# Replacements in a minibinder against a LuxR-type protein

The surface this binder covers is largely helical, a stretch of nonpolar and aromatic side chains with a few charged ones among them. It belongs to an HTH luxR-type domain-containing protein from Formimonas warabiya, and the 65-residue minibinder meets it mainly with two helices.

Target sequence: MHGINEGAAALRAVLAKGQADDIVMPFAENAPYIIEILKQIVHTSSYNKYFIKVLSCCEQYCKSLQNSQTSSIRLSQRETEVLALTAEGLSREEIAKHLVVSAGTVKTHLQNIYQKLEANGKISAIRIAKMHGLI

Starting binder: SPSFFFFRAAGRRFRFPAGRSSRKSFAEFLRDFIRFLRISAKNSKNPAPFRAAERRLEEYLKALQ

Structure prediction before any mutation:
């Protein structure tokens, strides 16, 4: 069947209703789910200032998400290993045994990880690392 | 121009029209958006994100009514 055409028709209906009240933010907040079809609509339609505005906001939102996910925060391979084992519930001593290093070395890795992530502790560090796709 | 009110769903605060006819037209907008998300989920290899977005918009629609 022609599901792609059905999706484009549905999105055009949403845009038409949104245009009447200059609605932009619900589109921008859902940009990843609509942007490819929206590009198609803009490309195949006569010039429409509202469609272009919605697309621009969607592109900006996707760029903002991409920047958050591709943040300059980088963990070394060893730091990633230490944080992953911490997320699994291993103590510093258990991590040290697993990686064949001293507990002091693990402590140093954790301090560096927390500083790089700007985290206040273990739970915060794990949450931030998962948000950035580091683990 | 329509008045706005703030609305919270899924930990977010939203501003949208507060008048009765403005609520009705916004509800119709949300229903069409939900329909689009359902079509997109049906045609997607990974429907879970579309289903999640659909559920969020359904919460907005319920709170609006």
């Amino acid at each position: 069947m022609h599901g792609i055409n059905e999706g484009a028709a549905a999105l055009r209906a949403v845009l038409a209703k949104g245009q009447a009240d200059d609605i932009v933010m619900p589109f921008a907040e859902n940009a990843p789910y609509i942007i490819e079809i929206l590009k198609q609509i803009v490309h195949t339609s006569s010039y429409n200032k509202y469609f272009i505005k919605v697309l621009s906001c969607c592109e900006q939102y996707c760029k903002s998400l991409q920047n958050s996910q591709t943040s300059s925060i980088r963990l070394s391979q060893r730091e990633t290993e230490v944080l992953a084992l911490t997320a699994e519930g291993l103590s510093r001593e258990e991590i040290a045994k697993h990686l064949v290093v001293s507990a002091g070395t693990v402590k140093t890795h954790l301090q560096n990880i927390y500083q790089k992530l700007e985290a206040n502790g273990k739970i915060s560090a794990i949450r931030i690392a998962k948000m950035h796709g580091l683990i | 121009s329509p008045s706005f009110f703030f609305f919270r769903a899924a930990g977010r605060r939203f501003r949208f029209p507060a008048g009765r006819s403005s609520r009705k037209s916004f509800a119709e907008f949300l229903r069409d958006f939900i329909r689009f998300l359902r079509i997109s989920a049906k045609n997607s290899k990974n429907p879970a994100p579309f289903r999640a977005a659909e559920r969020r918009l359904e919460e907005y629609l319920k709170a609006l009514q």

Every structure and every effect on binding here is a computer prediction, not a measurement. Each trial modifies the reference, meaning the best design so far. Residues belong to the binder unless assigned to the target.

## Methionine in place of Phe26, aspartate of Phe36, leucine of Ile39, tyrosine of Leu57

On the first helix, Phe26 touches target Ile23 and Pro26, Ile39 meets target Glu6, and Phe36 lies among target Gly7, Ala10, Leu11, Ile34 and Ile37. Leu57, on the second, grazes target Asn30. Would dropping this variant mean missing a better binder?

No, predicted binding declines sharply, and no reliable pose emerges. Putting charged aspartate in a nonpolar patch is a plausible cause, though it is not tested alone.

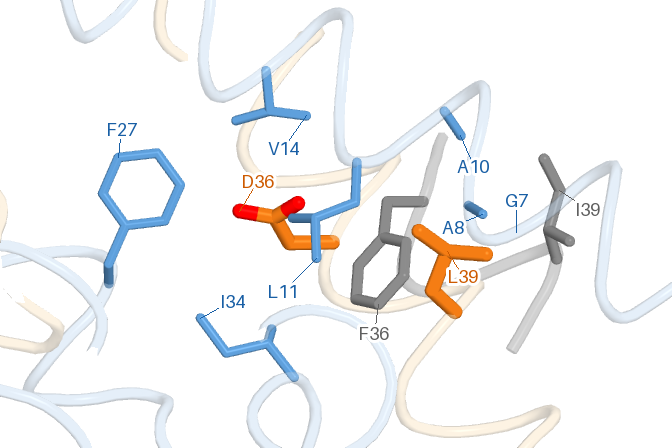
Aspartate in place of Phe36 and leucine of Ile39 near target Ala10, Leu11 and Ile34, with old side chains gray, new ones orange and target residues blue. Here and below, any dashes link polar atoms that lie close in one sampled model; the text goes by what most predictions agree on, which may be fewer bonds.

## Proline in place of Asp32, leucine of Arg35, valine of Ile39, histidine of Arg56

Asp32 touches target Val14 and forms a salt bridge with target Lys17. Ile39 meets target Glu6, while both arginines make only glancing contact. After these replacements, how well does the binder bind?

Probably far less well, and its placement is uncertain. Proline cannot keep the salt bridge and may also distort the first helix.

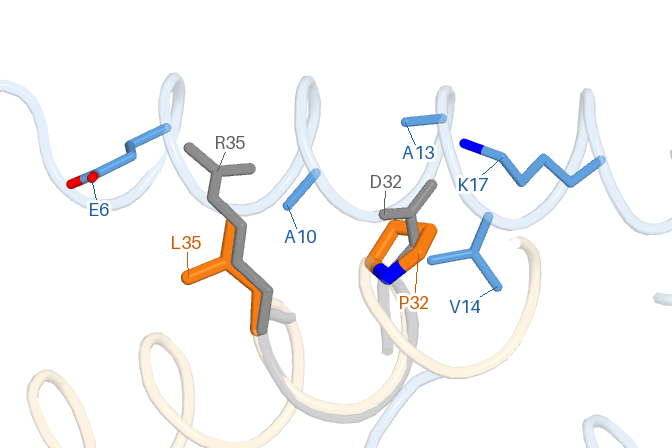
Proline in place of Asp32 and leucine of Arg35, near target Ala10, Val14 and Lys17.

## Phenylalanine in place of Pro49

Pro49, on the second helix, rests against target Tyr33. Where does this variant land relative to the reference?

Far above it in predicted binding, and it becomes the reference. Phe49 reaches both target Pro32 and Tyr33. The pose shifts, bringing Leu37 onto target Tyr33, while Asn43 loses its hydrogen bond to the backbone of target Gly3. The larger ring probably buries more of this nonpolar surface.

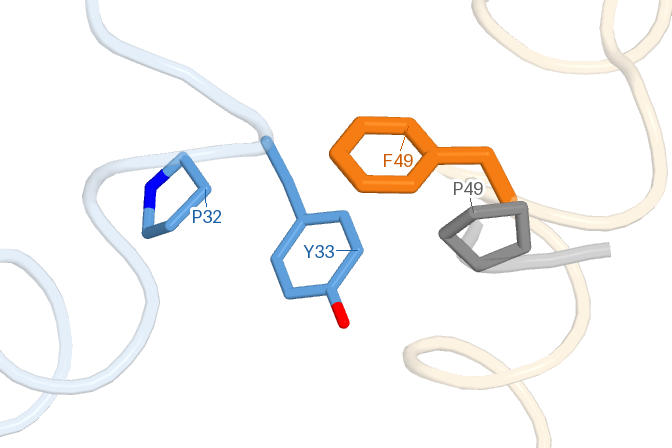
Phenylalanine in place of Pro49, with target Pro32 and Tyr33.

## Proline in place of Phe26, leucine of Phe29, alanine of Ser40, tyrosine of Phe49

Phe29 nestles among target Val14, Lys17, Gly18, Ile23, Pro26 and Phe27, a patch Phe26 partly shares. Ser40 brushes target Ile37, and Phe49 covers target Pro32 and Tyr33. Does this variant improve binding?

No, it is a large predicted regression, without a dependable pose. Lost aromatic packing or a proline in the helix could each contribute.

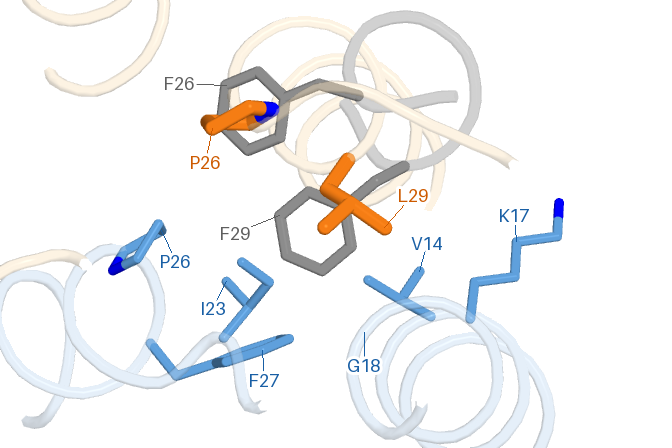
Leucine in place of Phe29 and proline of Phe26, with target Val14, Ile23, Pro26 and Phe27.

## Asparagine in place of Asp32, alanine of Phe49, leucine of both Phe50 and Ala53

Asp32 pairs with target Lys17, and the other three gather around target Tyr33. What do these replacements do to the interaction?

They are predicted to loosen it greatly, leaving the pose unresolved. A charge and two rings disappear together, so their effects cannot be separated.

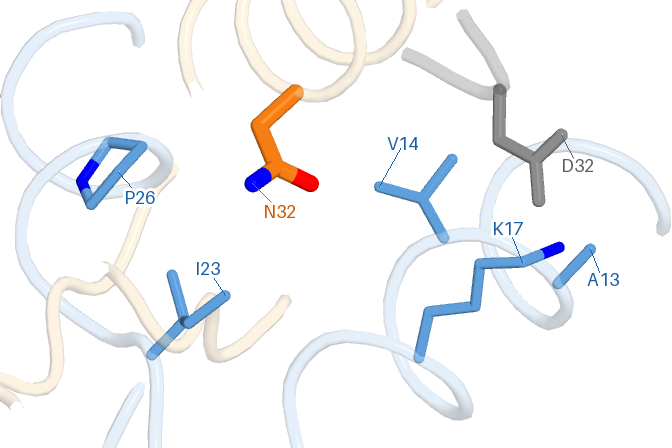
Asparagine in place of Asp32, near target Val14 and Lys17.

## Alanine in place of Phe49

Phe49 spans target Pro32 and Tyr33. Would discarding the alanine variant mean missing a better binder?

No, computed binding declines. Ala49 only grazes target Tyr33, although Asn43 regains its bond to the backbone of target Gly3. Like proline, alanine seems too small to cover this patch.

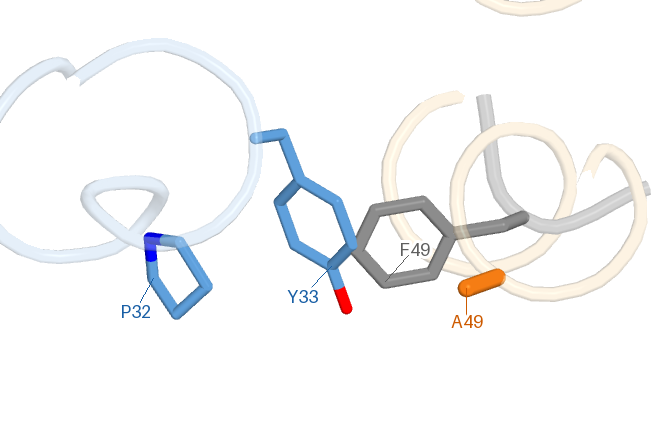
Alanine in place of Phe49, with target Pro32 and Tyr33.

## Asparagine in place of Phe26, lysine of Glu28, tyrosine of both Phe36 and Asn43

Both phenylalanines occupy nonpolar patches, Glu28 lies against target Lys17, and Asn43 in the reference hydrogen-bonds to target Glu6. How well does the binder bind afterward?

Probably less well. In a shifted pose, Asn26 has no lasting contact and Lys28 scarcely reaches target Lys17. Tyr36 keeps the old packing and adds a hydrogen bond to the backbone of target Tyr33, while Tyr43 touches target Gly3 and still bonds to target Glu6. Lost packing at position 26 and repulsion between the lysines may outweigh the additions.

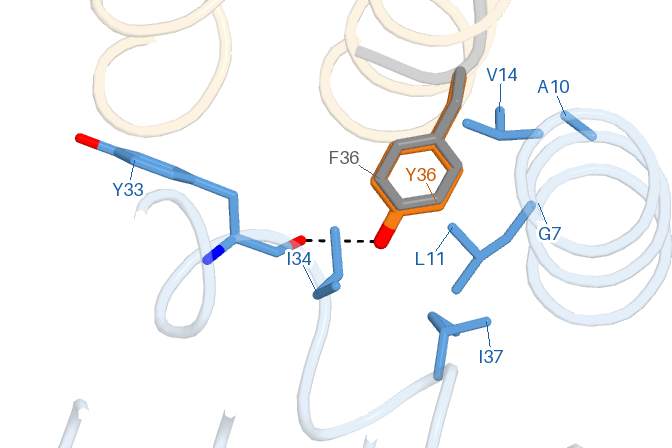
Tyrosine in place of Phe36, with target Leu11, Tyr33, Ile34 and Ile37.

## Phenylalanine in place of Pro17, serine of Phe26, tryptophan of Glu28, glutamine of Asn43

Pro17, on a strand, has no stable contact. Phe26 meets target Ile23 and Pro26, Glu28 meets target Lys17, and Asn43 bonds to target Glu6. Where does this variant land?

Far below the reference, by prediction. The pose shifts, neither Phe17 nor Ser26 holds a contact, and Phe29 loses target Lys17. Trp28 touches that lysine, and Gln43 hydrogen-bonds to target Gly3 and Glu6. A small polar residue at position 26 is again a suspect, though never isolated.

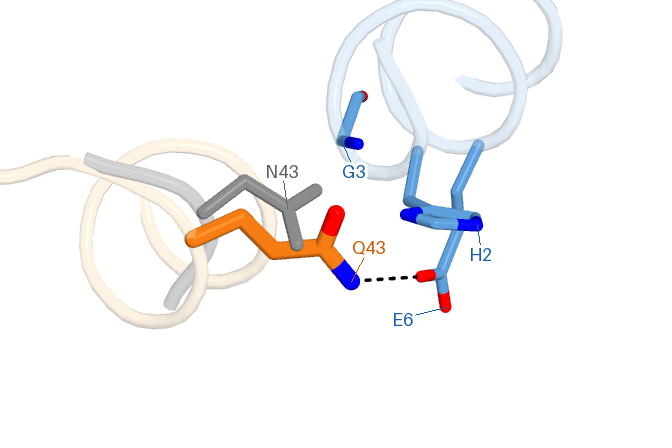
Glutamine in place of Asn43, with target His2, Gly3 and Glu6.

## Tyrosine in place of Phe50

Phe50, on the second helix, leans on target Tyr33. Does adding a hydroxyl improve binding?

No, predicted binding is about the same, and Phe50 stays. Despite a shift in pose, Tyr50 keeps the contact, suggesting that either ring serves.

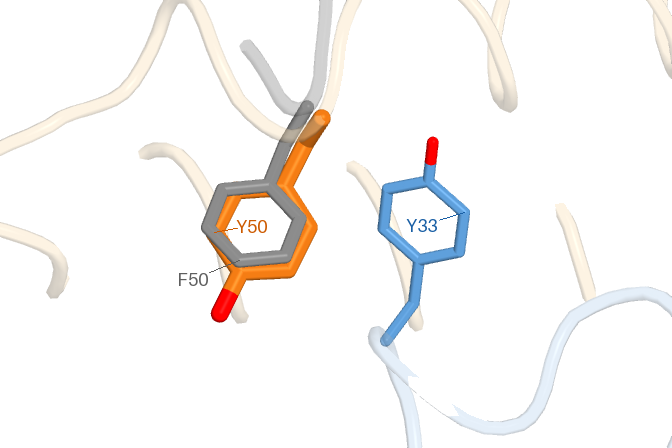
Tyrosine in place of Phe50, with target Tyr33.

## Arginine in place of Ser25

Ser25, on the first helix, hydrogen-bonds to target Asp21. What does arginine do to the interaction?

Nothing notable in the prediction, so serine stays. Arg25 forms a salt bridge with the same aspartate, but the cost of ordering and desolvating a long side chain may cancel the gain.

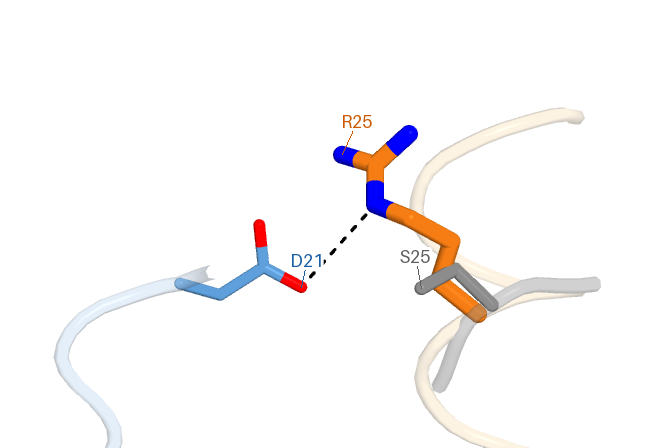
Arginine in place of Ser25, with target Asp21.

## Alanine in place of Phe29

Phe29 fills the broad patch that includes target Val14, Ile23, Pro26 and Phe27. Would setting this variant aside mean missing a better binder?

No, binding is expected to decline. The binder takes a different pose, with Ala29 touching only target Ala13 and Val14. The ring probably helps anchor the first helix.

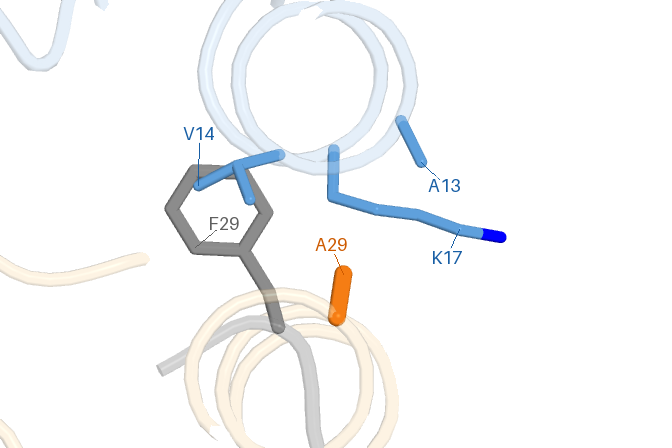
Alanine in place of Phe29, with target Ala13, Val14 and Lys17.

## Tyrosine in place of Phe33, asparagine of Arg35, leucine of Phe50, serine of Arg56

Phe33 sits against target Val14, Phe27, Asn30 and Ile34, and Phe50 against target Tyr33. Arg56 skims target Asn30 and Tyr33, while Arg35 has no regular partner. How well does this version bind?

Probably far less well. Binder Tyr33 hydrogen-bonds to target Asn30 and the backbone of target Pro26. The shifted pose brings Ser56 to target Ile123 and Ala9 to target Gln60. Leu50 still meets target Tyr33, but Leu37 and Ala53 lose it, and Phe49 loses target Pro32. The new bonds apparently cannot repay that packing.

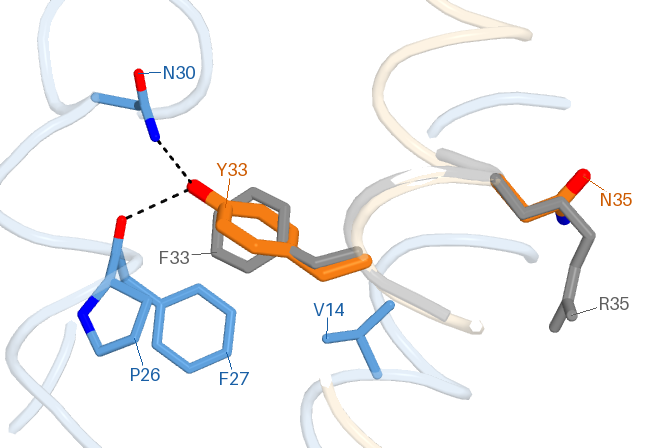
Tyrosine in place of Phe33 and asparagine of Arg35, with target Val14, Pro26, Phe27 and Asn30.

## Leucine in place of Phe50

Here only the ring of Phe50, lying against target Tyr33, changes. Where does the variant land relative to the reference?

Far below it in computed binding. Leu50 still touches target Tyr33, but the pose shifts and Leu37 loses that contact. Since tyrosine is tolerated, position 50 seems to need a flat aromatic ring, beyond simple hydrophobicity.

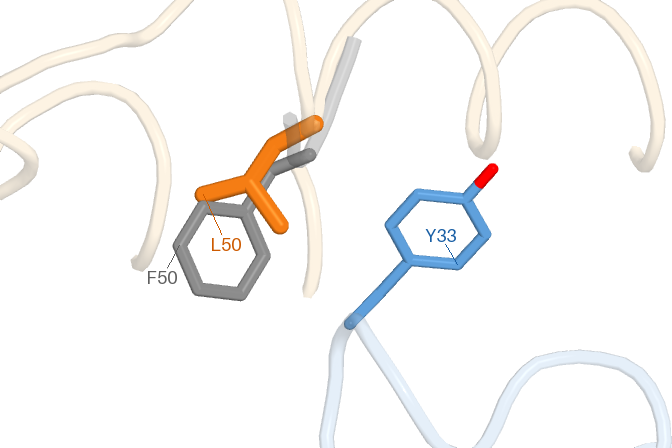
Leucine in place of Phe50, with target Tyr33.

## Glutamine in place of Phe26, alanine of Phe36, tyrosine of Leu37, isoleucine of Phe50

Phe26 and Phe36 cover separate nonpolar patches, while Leu37 and Phe50 share target Tyr33. Is this variant an improvement?

No, predicted binding regresses severely, with no trustworthy pose to inspect. Removing three interface rings likely strips away too much packing.

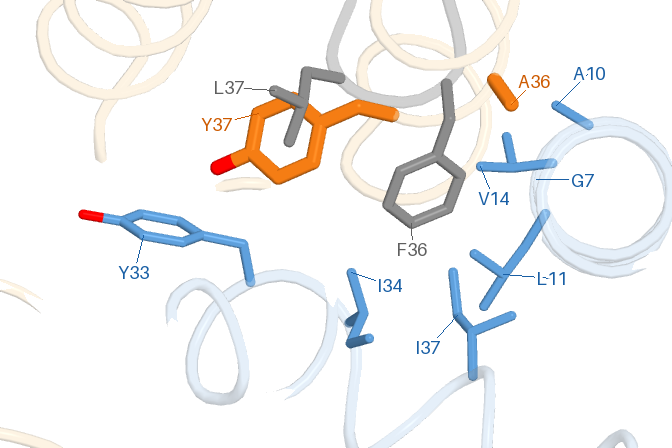
Alanine in place of Phe36 and tyrosine of Leu37, near target Leu11, Tyr33 and Ile37.

## Alanine in place of Ser21, tyrosine of Phe29, leucine of Phe33, glutamate of Ala53

Ser21, in a loop, touches target Asp21. Both phenylalanines meet target Val14 and Phe27, and Ala53 abuts target Tyr33. What happens to the interaction?

It is predicted to loosen greatly, and the binder cannot be placed with confidence. A hydroxyl and a charge may fit poorly on these closely packed surfaces, and leucine may leave a gap.

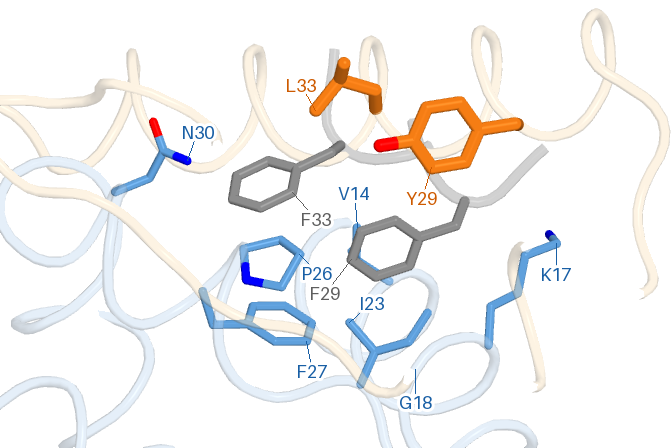
Tyrosine in place of Phe29 and leucine of Phe33, near target Val14, Pro26 and Phe27.

## Tyrosine in place of Phe4, valine of Ser21, methionine of Ser40, arginine of Asn46

Phe4, on a strand, and Asn46, in a loop, lack persistent contacts. Ser21 touches target Asp21, and Ser40 just reaches target Ile37. Would dropping this variant mean missing a better binder?

Yes, it is predicted to bind better and becomes the reference. In a shifted pose, Tyr4 meets target Met25 and Met40 settles against target Ile37. Val21 stays beside target Asp21, and Arg46 finds no steady partner. Wider nonpolar coverage may explain the gain, but no single replacement can be credited.

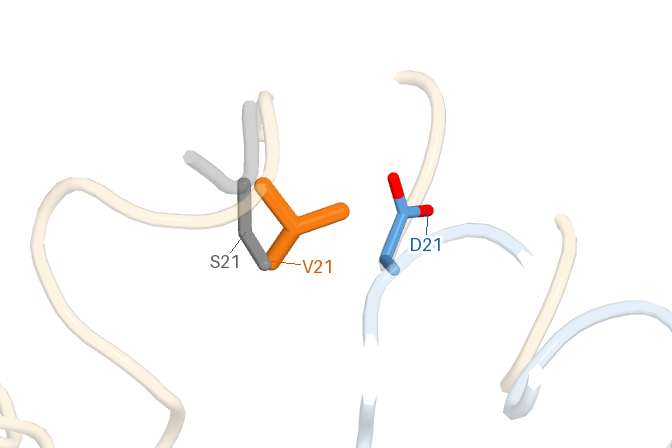
Valine in place of Ser21, with target Asp21.

## What this target wants from a binder

The best design overall carries Phe49 together with Tyr4, Val21, Met40 and Arg46. Its interface is confidently modelled, and it is predicted to bind far better than the start.

Final binder: SPSYFFFRAAGRRFRFPAGRVSRKSFAEFLRDFIRFLRIMAKNSKRPAFFRAAERRLEEYLKALQ

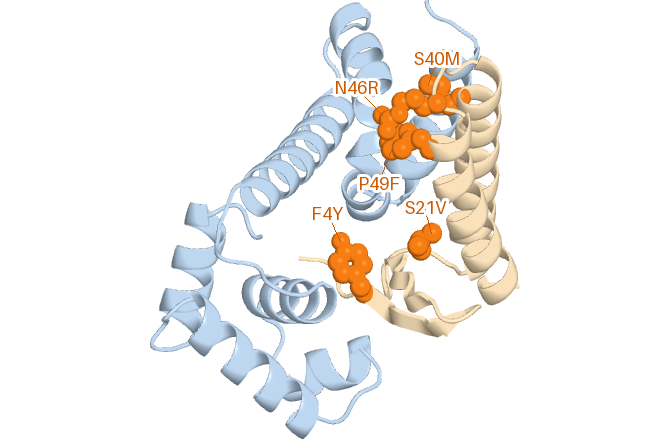
The final complex, with the target pale blue, the binder pale orange and side chains that differ from the start as orange spheres.

The predictions favor an aromatic face on the first helix, with Phe26, Phe29, Phe33 and Phe36 covering the target's nonpolar surface, although only Phe29 is tested alone. On the second helix they favor rings against target Tyr33: phenylalanine at 49, and phenylalanine or tyrosine at 50, beside a small Ala53.

Around this core, the favored design adds packing through Tyr4 and Met40. Salt bridges join Asp32 to target Lys17, Arg15 to target Glu29 and Arg20 to target Asp22, and Arg56 hydrogen-bonds to target Asn30.

The predictions disfavor alanine at 29 or 49 and leucine at 50. Less certainly, because these come in combinations, they argue against proline in the first helix and polar or charged residues at 26, 36 and 53. Extra hydrogen bonds do not appear to make up for lost aromatic packing.